Mutating an antibody against a biotin carboxyl carrier protein

The target is the biotin carboxyl carrier protein of acetyl-CoA carboxylase from an Erysipelotrichia bacterium, possibly a single domain of it.

Target sequence: MKIYKIKVNGKYYEVEVSAVDEVVAEIKAETKKVENVVSQGDNVILAPIAGKVLEVKVNVGDMVKKGQTVAIIEAMKLENEIQSAFAGQVSAINIKKGDDVKNKDELIVLK

Starting antibody Fv, numbered sequentially along each chain: VH: EVQLEQSGAELMKPGASVKISCKATGYDITLYRMEWIKQRPGHSLEWIGEIDPENGAIYYNEKVKGKVTFTADASSNTAYMQLSSLTSEDSAVYYCARGNKSLGYWGQGTTLTVSS VL: DIELTQSPATLSVTPGDSVSLSCRASQSVDNNLHWYQQKSHESPRLLIKYASILESGIPSRFSGSGSGTDFTLSINSVETEDFGVYFCQQSRSDTITFGGGTKLDIK

Computed backbone of the complex, before any changes:
């Protein structure tokens, strides 16, 4: 059994793998000794690309699931769905429709 | 643990150039923008600008246009700020900070003294 | 540039007092206002982000409120370790700006 070091949004995790599926591709991160990936403190959704905010699909207080679309950003004439990498409750929304955002801007804070 | 370690204090003559380093540990610098901040003694903080080490995008404060150059080296996990044509107005503590809006991690500061 | 005006410039208090520090922006910054503490010969430390979110590891006696142009940092029951200078910072515009600071002196 191997412990994997996985980097997620600038943070490193140790992951113990109990089963492997061909469709699972994980980004390796700095190793820590845990049975599951653990995130503490606030999780922040970053802009993956620069663009214009077309829609914010959540409100402060909403519960968000991993993979849930929380905003739509237009970049290079294409609509990009911004999906949450975390589950949690929205504690702050730092953008509104019509805003221009830069790559890596903090968009939404989850708790 | 995320840490930003800056190069040591510099004593420089007017007209010279200096390069300040900011080495990151505990994360990959290509995942966040790096901010640079100036603080003269007894004064507030002044934002100099930022670099995105992933793609090299740079935003300078208009007030420092032509004075500073930002670079980053992903292989050494280090960001750099070069100041040119130094004057006494450049004497200050310079900070690097990680943040993409709020600045959660700061270097210890580099004191630059420019004396005639 | 968006100007941030902090008041008062200096505030002298006795440990145990509760205080409020003001930051006023020249135009709306929505919730994009952050608070920092800087002790003598140290780097700034983030206390509050996005007007009201307490940074991890910061004591709960610190709190932030406000939106738009008027913001307040509150310290409930000041401790001796709290003296230093407090700065506000906005990130609404591409040009980041800081306030002039409020010095908190302990009597």
């Amino acid at each position: 059994m191997k412990i994997y070091k996985i980097k997620v949004n600038g943070k490193y995790y140790e992951v113990e793998v109990s089963a492997v599926d061909e469709v699972v591709a994980e980004i390796k991160a700095e190793t820590k000794k845990v049975e599951n990936v653990v995130s503490q403190g606030d999780n922040v959704i970053l802009a993956p690309i620069a663009g214009k905010v077309l829609e914010v699909k959540v409100n402060v207080g909403d519960m968000v699931k991993k993979g849930q679309t929380v905003a739509i950003i237009e970049a290079m004439k294409l609509e990009n769905e911004i999906q949450s990498a975390f589950a949690g409750q929205v504690s702050a929304i730092n953008i509104k429709k019509g805003d221009d955002v830069k790559n890596k801007d903090e968009l939404i804070v989850l708790k | 643990e995320v840490q930003l370690e800056q190069s040591g204090a510099e004593l420089m003559k007017p007209g010279a150039s200096v390069k300040i380093s900011c080495k990151a540990t505990g994360y990959d610098i290509t995942l966040y923008r790096m901010e640079w901040i100036k603080q003269r003694p007894g004064h507030s903080l002044e934002w100099i600008g930022e670099i995105d080490p992933e793609n090299g995008a740079i935003y300078y404060n208009e007030k420092v246009k032509g004075k500073v150059t930002f670079t980053a080296d992903a292989s050494s996990n280090t960001a750099y700020m070069q100041l040119s044509s130094l004057t006494s107005e450049d004497s200050a503590v310079y900070y690097c900070a990680r943040g993409n809006k709020s600045l959660g991690y700061w270097g210890q500061g580099t004191t630059l003294t420019v004396s005639s | 540039d968006i100007e941030l005006t902090q008041s008062p410039a200096t505030l002298s208090v006795t440990p145990g007092d509760s205080v409020s520090l003001s930051c006023r922006a020249s135009q709306s910054v929505d919730n994009n206002l952050h608070w920092y503490q800087q002790k003598s010969h140290e780097s700034p430390r983030l206390l509050i982000k996005y007007a009201s979110i307490l940074e991890s590891g910061i004591p709960s006696r610190f709190s932030g409120s406000g939106s738009g142009t008027d913001f307040t940092l509150s310290i409930n029951s000041v401790e001796t370790e709290d003296f230093g200078v407090y700065f506000c910072q906005q990130s609404r515009s591409d040009t980041i700006t800081f306030g002039g600071g409020t010095k908190l002196d302990i009597k």

Every structure and effect on binding described here is a computed prediction, not a measurement.

Q: How does the starting antibody respond to heavy-chain D28E + light-chain Y50F?

A: The candidate ranks far worse, with no reliable placement on the target. Light-chain Y50 rests against target N94, E106 and V109 and hydrogen-bonds to N94 and E106. Phenylalanine lacks the necessary hydroxyl, a likelier cause than the change at heavy-chain 28, which has no lasting target contact.

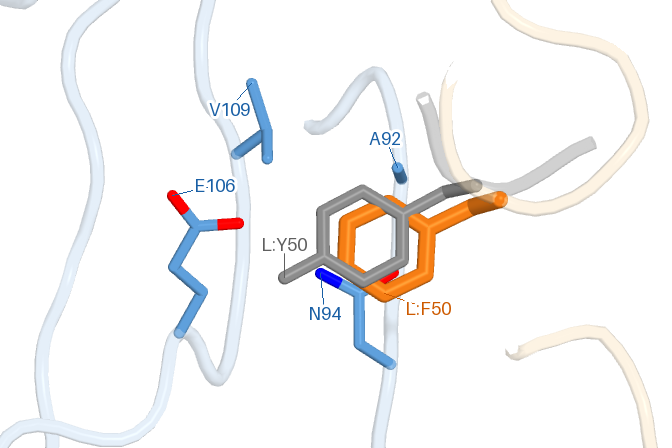
Light-chain Y50F near target A92, N94, E106 and V109, with the old side chain gray, the new one orange and the target blue. Dashes in these pictures mark polar contacts in a single prediction; the discussion ignores those that don't recur across predictions.

Q: What about heavy-chain Y59E + light-chain D94E?

A: It ranks worse. The longer light-chain E94 forms a salt bridge with target K102, but heavy-chain E59 hardly reaches that lysine, where the tyrosine lay against it. The antibody shifts, and heavy-chain N100 stops packing against target K104. Lost packing may outweigh the added charge pair.

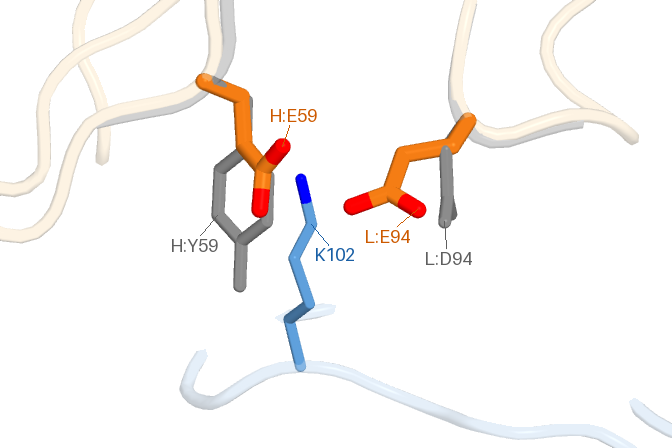
Light-chain D94E and heavy-chain Y59E beside target K102, with the old binder overlaid on the new pose.

Q: How does heavy-chain D52H + light-chain R92H fare?

A: Far worse, and its binding position is uncertain. In the parent sequence, the best design so far, heavy-chain D52 pairs with target K104 and hydrogen-bonds to N103, while light-chain R92 pairs with target D99. Mostly neutral histidine is probably a poor substitute for either charge.

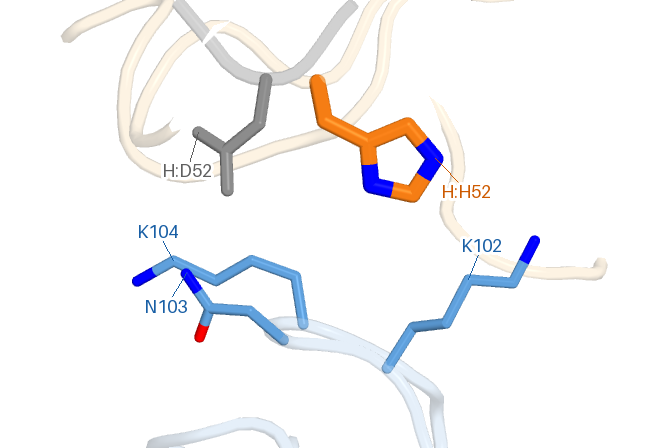
Heavy-chain D52H beside target K102, N103 and K104.

Q: What follows from heavy-chain R33K + S102R?

A: The pair ranks worse. Heavy-chain K33 keeps the arginine's links to target N103 and D105, and heavy-chain R102 gains a salt bridge to target E106. However, the antibody moves, breaking heavy-chain bonds from T30 to target K104, D52 to N103 and K101 to D105. That rearrangement may cost more than it brings.

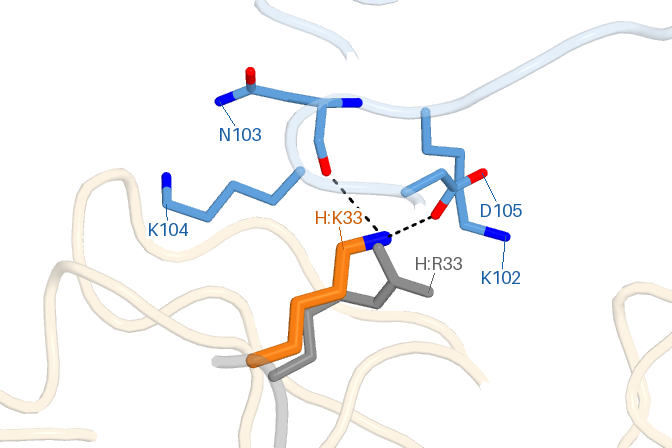
Heavy-chain R33K among target K102, N103, K104 and D105.

Q: What does heavy-chain L31D + light-chain I96Y do?

A: It ranks about level, so the parent sequence stays. Heavy-chain 31 only brushes target K104 with either side chain, and light-chain 96 makes no lasting contact. Elsewhere, heavy-chain E54 gains a hydrogen bond to target N103, while heavy-chain K101 loses its salt bridge to target D105.

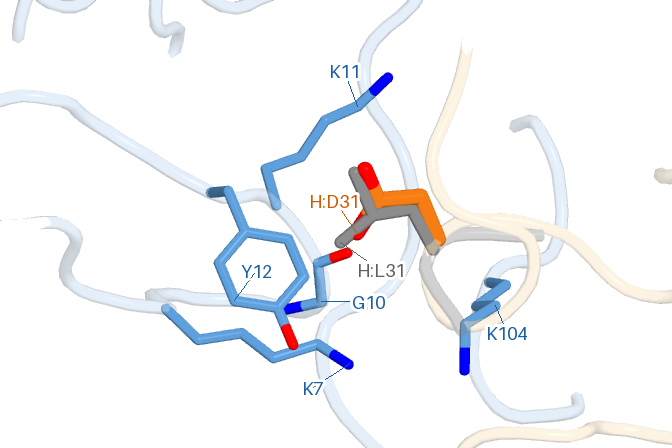
Heavy-chain L31D with target K7, G10, K11, Y12 and K104, the old binder overlaid on the new pose.

Q: How does heavy-chain K101R + light-chain I53L compare?

A: It ranks better and becomes the parent sequence. In CDR-H3, R101 keeps the salt bridge to target D105 and adds a hydrogen bond to the target N94 backbone, plausibly because arginine reaches farther and offers more donors. Light-chain L53 still lies against target A92 and V109. Light-chain N32 and D94 also gain hydrogen bonds to the target. Neither mutation can be credited alone.

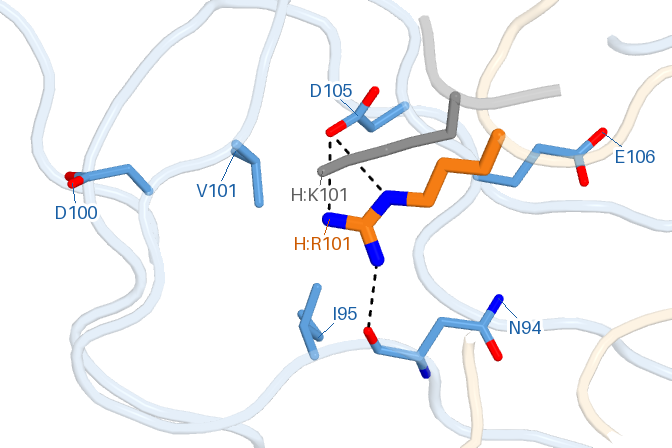
Heavy-chain K101R with target N94, I95, D100, V101, D105 and E106.

Q: Where does heavy-chain L31E + R98Y land?

A: It ranks far worse. Heavy-chain 31 gives up glancing contacts with target V37 and L46, heavy-chain 98 loses a faint one with target Q40, and heavy-chain S102 no longer hydrogen-bonds to target E106. These modest changes do not readily explain so large a drop.

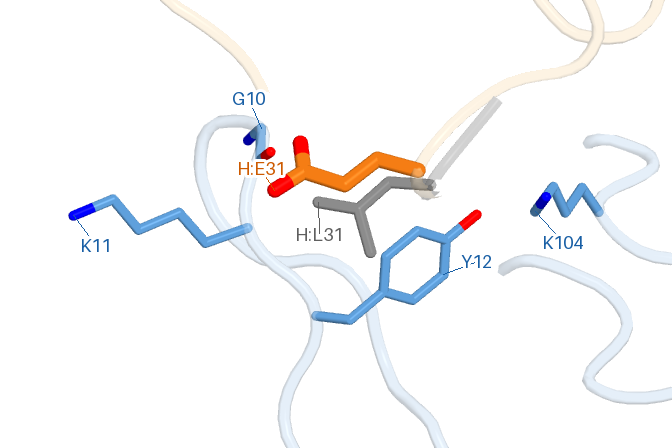
Heavy-chain L31E with target G10, K11, Y12 and K104, the old binder overlaid on the new pose.

Q: What happens with heavy-chain S102R + light-chain R92K?

A: This candidate ranks better, and both mutations carry forward. Heavy-chain R102 replaces serine's hydrogen bond to target E106 with packing and a salt bridge. Light-chain K92 still pairs with target D99, close to the like-charged K96. S102R also appeared in a worse-ranked candidate with heavy-chain R33K, so its value may depend on the surrounding contacts holding.

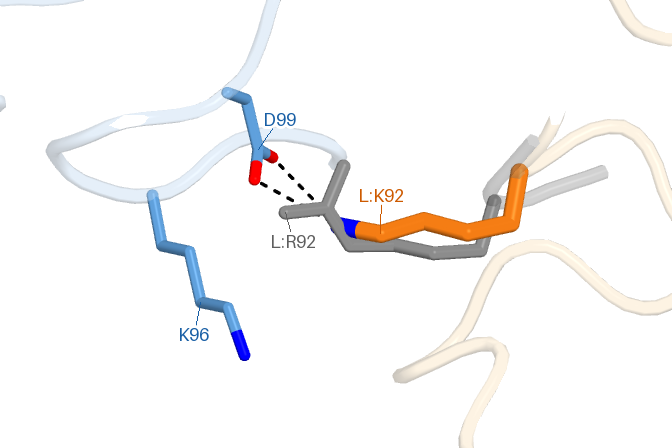
Light-chain R92K beside target K96 and D99.

Q: What is the effect of heavy-chain R33D + light-chain D94W?

A: The ranking is far worse. Heavy-chain D33 turns a likely repulsion from target K102 into a salt bridge, but forfeits the bonds to target N103 and D105. Light-chain W94 loses a backbone hydrogen bond to target K102, and the antibody shifts, loosening CDR-H3 contacts. Relieving an awkward charge seems not to repay these losses.

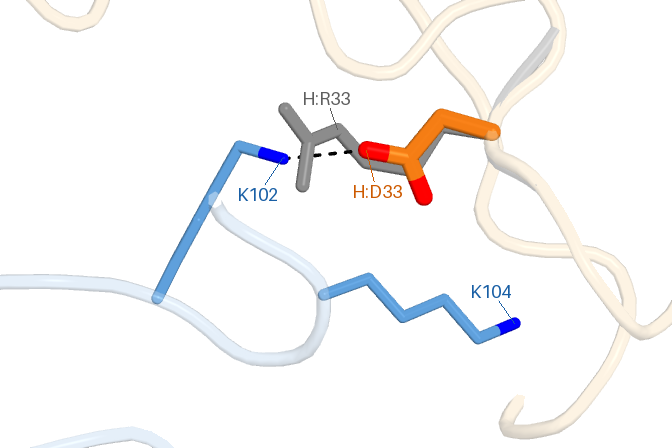
Heavy-chain R33D near target K102 and K104, with the old binder overlaid on the new pose.

Q: And light-chain Y50F + L53V?

A: They rank far worse, leaving no trustworthy model of the complex. Phenylalanine cannot make the tyrosine's hydrogen bond to target E106, and valine offers less surface to target S91, A92 and V109. Both candidates containing Y50F fall sharply, which suggests the hydroxyl matters.

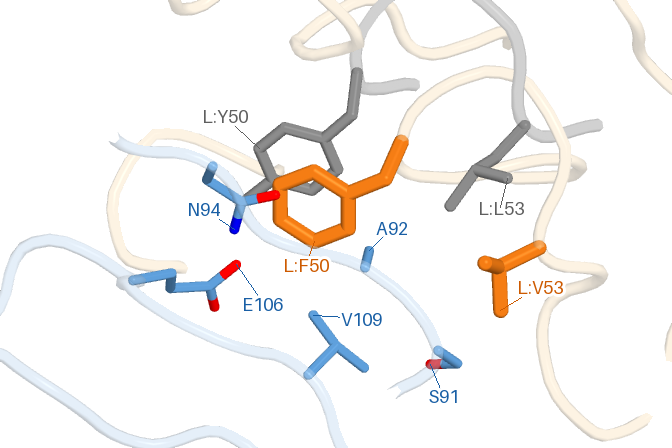
Light-chain Y50F and L53V with target S91, A92, N94, E106 and V109.

Q: What comes of heavy-chain R102S + light-chain D30E?

A: The result ranks worse. Light-chain E30 makes the same contacts as the aspartate, including the salt bridge to target K96. Heavy-chain S102 offers target E106 only a hydrogen bond, so the missing positive charge is the more likely explanation.

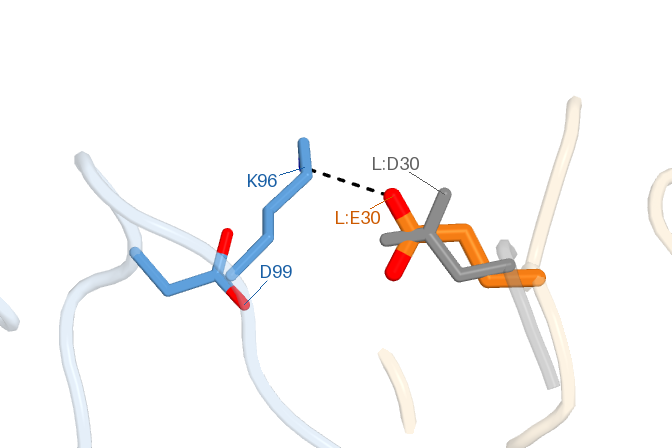
Light-chain D30E beside target K96 and D99.

Q: How does heavy-chain R101T + light-chain D30N rank?

A: Far worse than the parent sequence. Heavy-chain T101 still touches target D105 but loses the salt bridge there and the bond to the N94 backbone. Light-chain N30 likewise touches target K96 without pairing with its charge. Light-chain D94 also lets go of target K102. Contact alone apparently cannot replace charge pairing here.

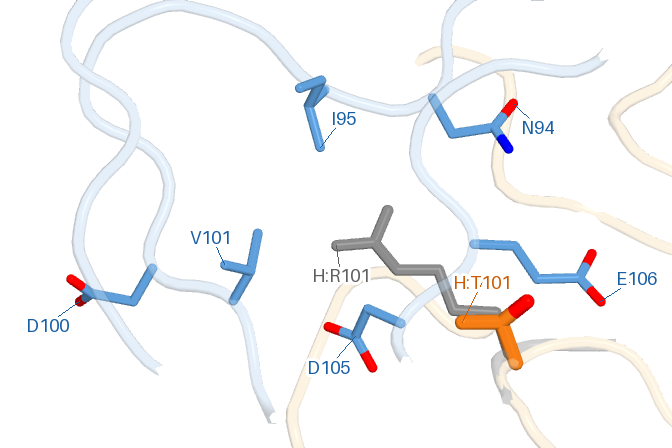
Heavy-chain R101T with target N94, I95, D100, V101, D105 and E106.

Q: What does heavy-chain R101K + light-chain L53F bring?

A: It ranks far worse. Heavy-chain K101 loses the bonds to target N94 and D105, light-chain F53 loses contact with target V109, and the antibody shifts. Lysine at 101 does pair with target D105 in the starting design, so the bulky phenylalanine may share responsibility.

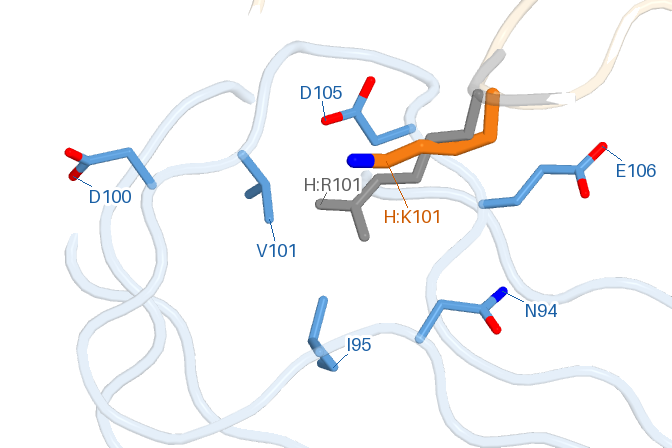
Heavy-chain R101K with target N94, I95, D100, V101, D105 and E106.

Q: How does heavy-chain I29F + R102K perform?

A: It ranks better and takes over as the parent sequence. Heavy-chain K102 preserves the packing and salt bridge with target E106, while heavy-chain 29 stays off the target. Heavy-chain N100 gains a backbone hydrogen bond to target E106, and heavy-chain T30 loses one to target K104. The loops may settle differently, but the contacts do not show which mutation helps.

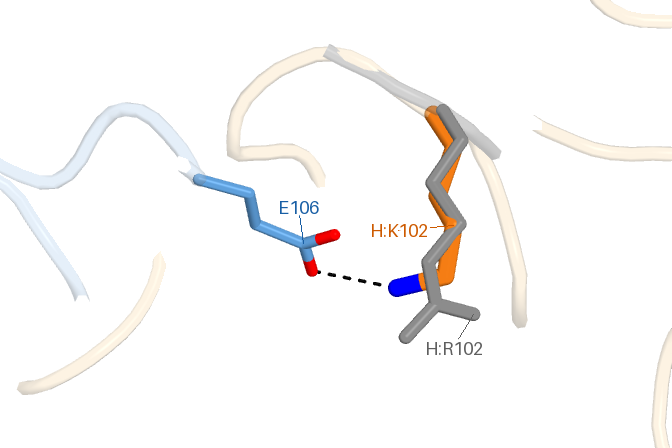
Heavy-chain R102K beside target E106.

Q: What happens under heavy-chain D52W + E54D?

A: The candidate ranks far worse and cannot be placed with confidence. Both original CDR-H2 acids form salt bridges with target K104. Tryptophan replaces one charge with bulk, and aspartate shortens the other's reach. Together with D52H, this points to a need for an acid at heavy-chain 52.

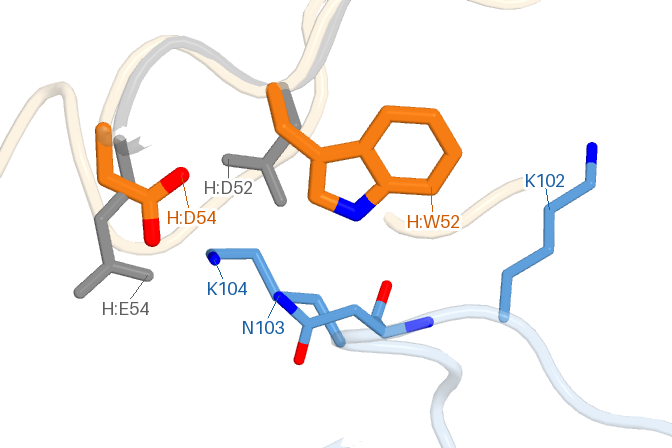
Heavy-chain D52W and E54D by target K102, N103 and K104, with the variant overlaid on the earlier pose.

Q: What about heavy-chain R33H + light-chain L53I?

A: These rank far worse, with no dependable binding arrangement. Histidine probably cannot reproduce the arginine's bonds to target N103 and D105. Isoleucine at light-chain 53, beside target V109, is accommodated in the starting design, making R33H the stronger suspect.

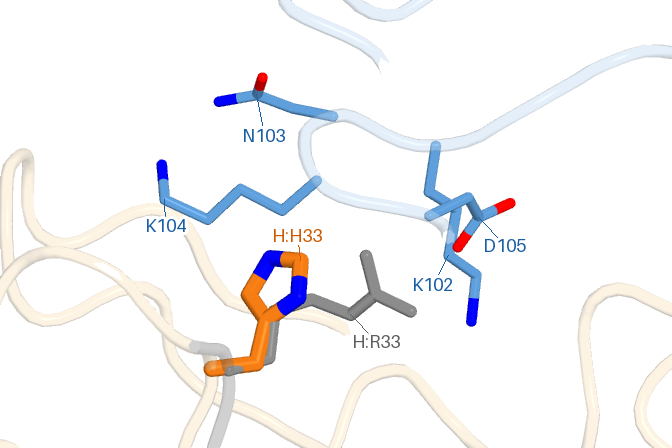
Heavy-chain R33H by target K102, N103, K104 and D105, with the variant overlaid on the earlier pose.

Q: How does heavy-chain L31F + N100T turn out?

A: It ranks far worse. Heavy-chain F31 loses the leucine's packing against target V37. Heavy-chain T100 hydrogen-bonds to target E106 but loses the asparagine's bonds to the target backbone at K104 and E106. The antibody shifts and heavy-chain R101 releases target N94, so the new contacts appear to be a poor exchange.

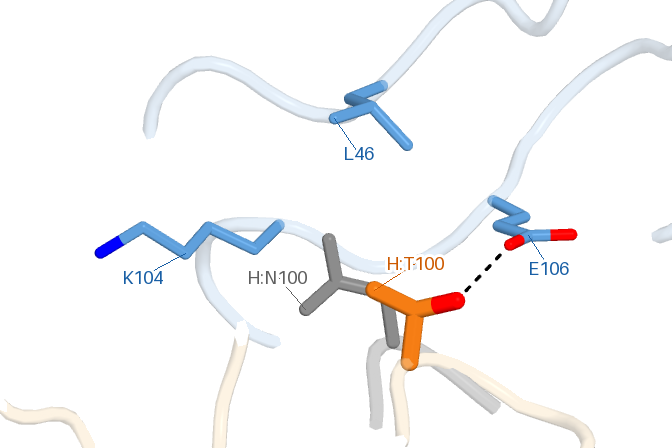
Heavy-chain N100T with target L46, K104 and E106.

The best design overall carries heavy-chain I29F + K101R + S102K and light-chain I53L + R92K. It ranks far better than the start, with a confidently predicted interface.

Final sequence: VH: EVQLEQSGAELMKPGASVKISCKATGYDFTLYRMEWIKQRPGHSLEWIGEIDPENGAIYYNEKVKGKVTFTADASSNTAYMQLSSLTSEDSAVYYCARGNRKLGYWGQGTTLTVSS VL: DIELTQSPATLSVTPGDSVSLSCRASQSVDNNLHWYQQKSHESPRLLIKYASLLESGIPSRFSGSGSGTDFTLSINSVETEDFGVYFCQQSKSDTITFGGGTKLDIK

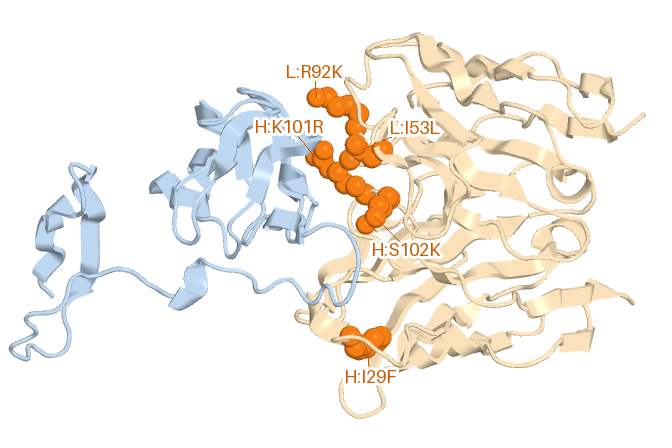
The final complex, with the target pale blue, the binder pale orange and side chains that differ from the start as orange spheres.

The predictions favor a binder that matches the alternating charges of the target loop from K102 to E106. On the heavy chain, that means acids at 50 for target K102 and at 52 and 54 for target K104, arginines at 33 and 101 for target D105, and lysine or arginine at 102 for target E106. Heavy-chain R33, N100 and R101 also hydrogen-bond to the target backbone, so their shape probably matters too.

On the light chain, the predictions favor an acid at 30 for target K96, a base at 92 for target D99, and asparagines at 31 and 32 for target N94. Light-chain K49 pairs with target D42, Y50 offers its hydroxyl to target E106, and leucine at 53 suits target V109.

Although every mutation was tried in a pair, the rankings argue against neutralizing these charges, removing the light-chain Y50 hydroxyl, putting rings at heavy-chain 52 or light-chain 53, or trading established backbone hydrogen bonds for a new salt bridge.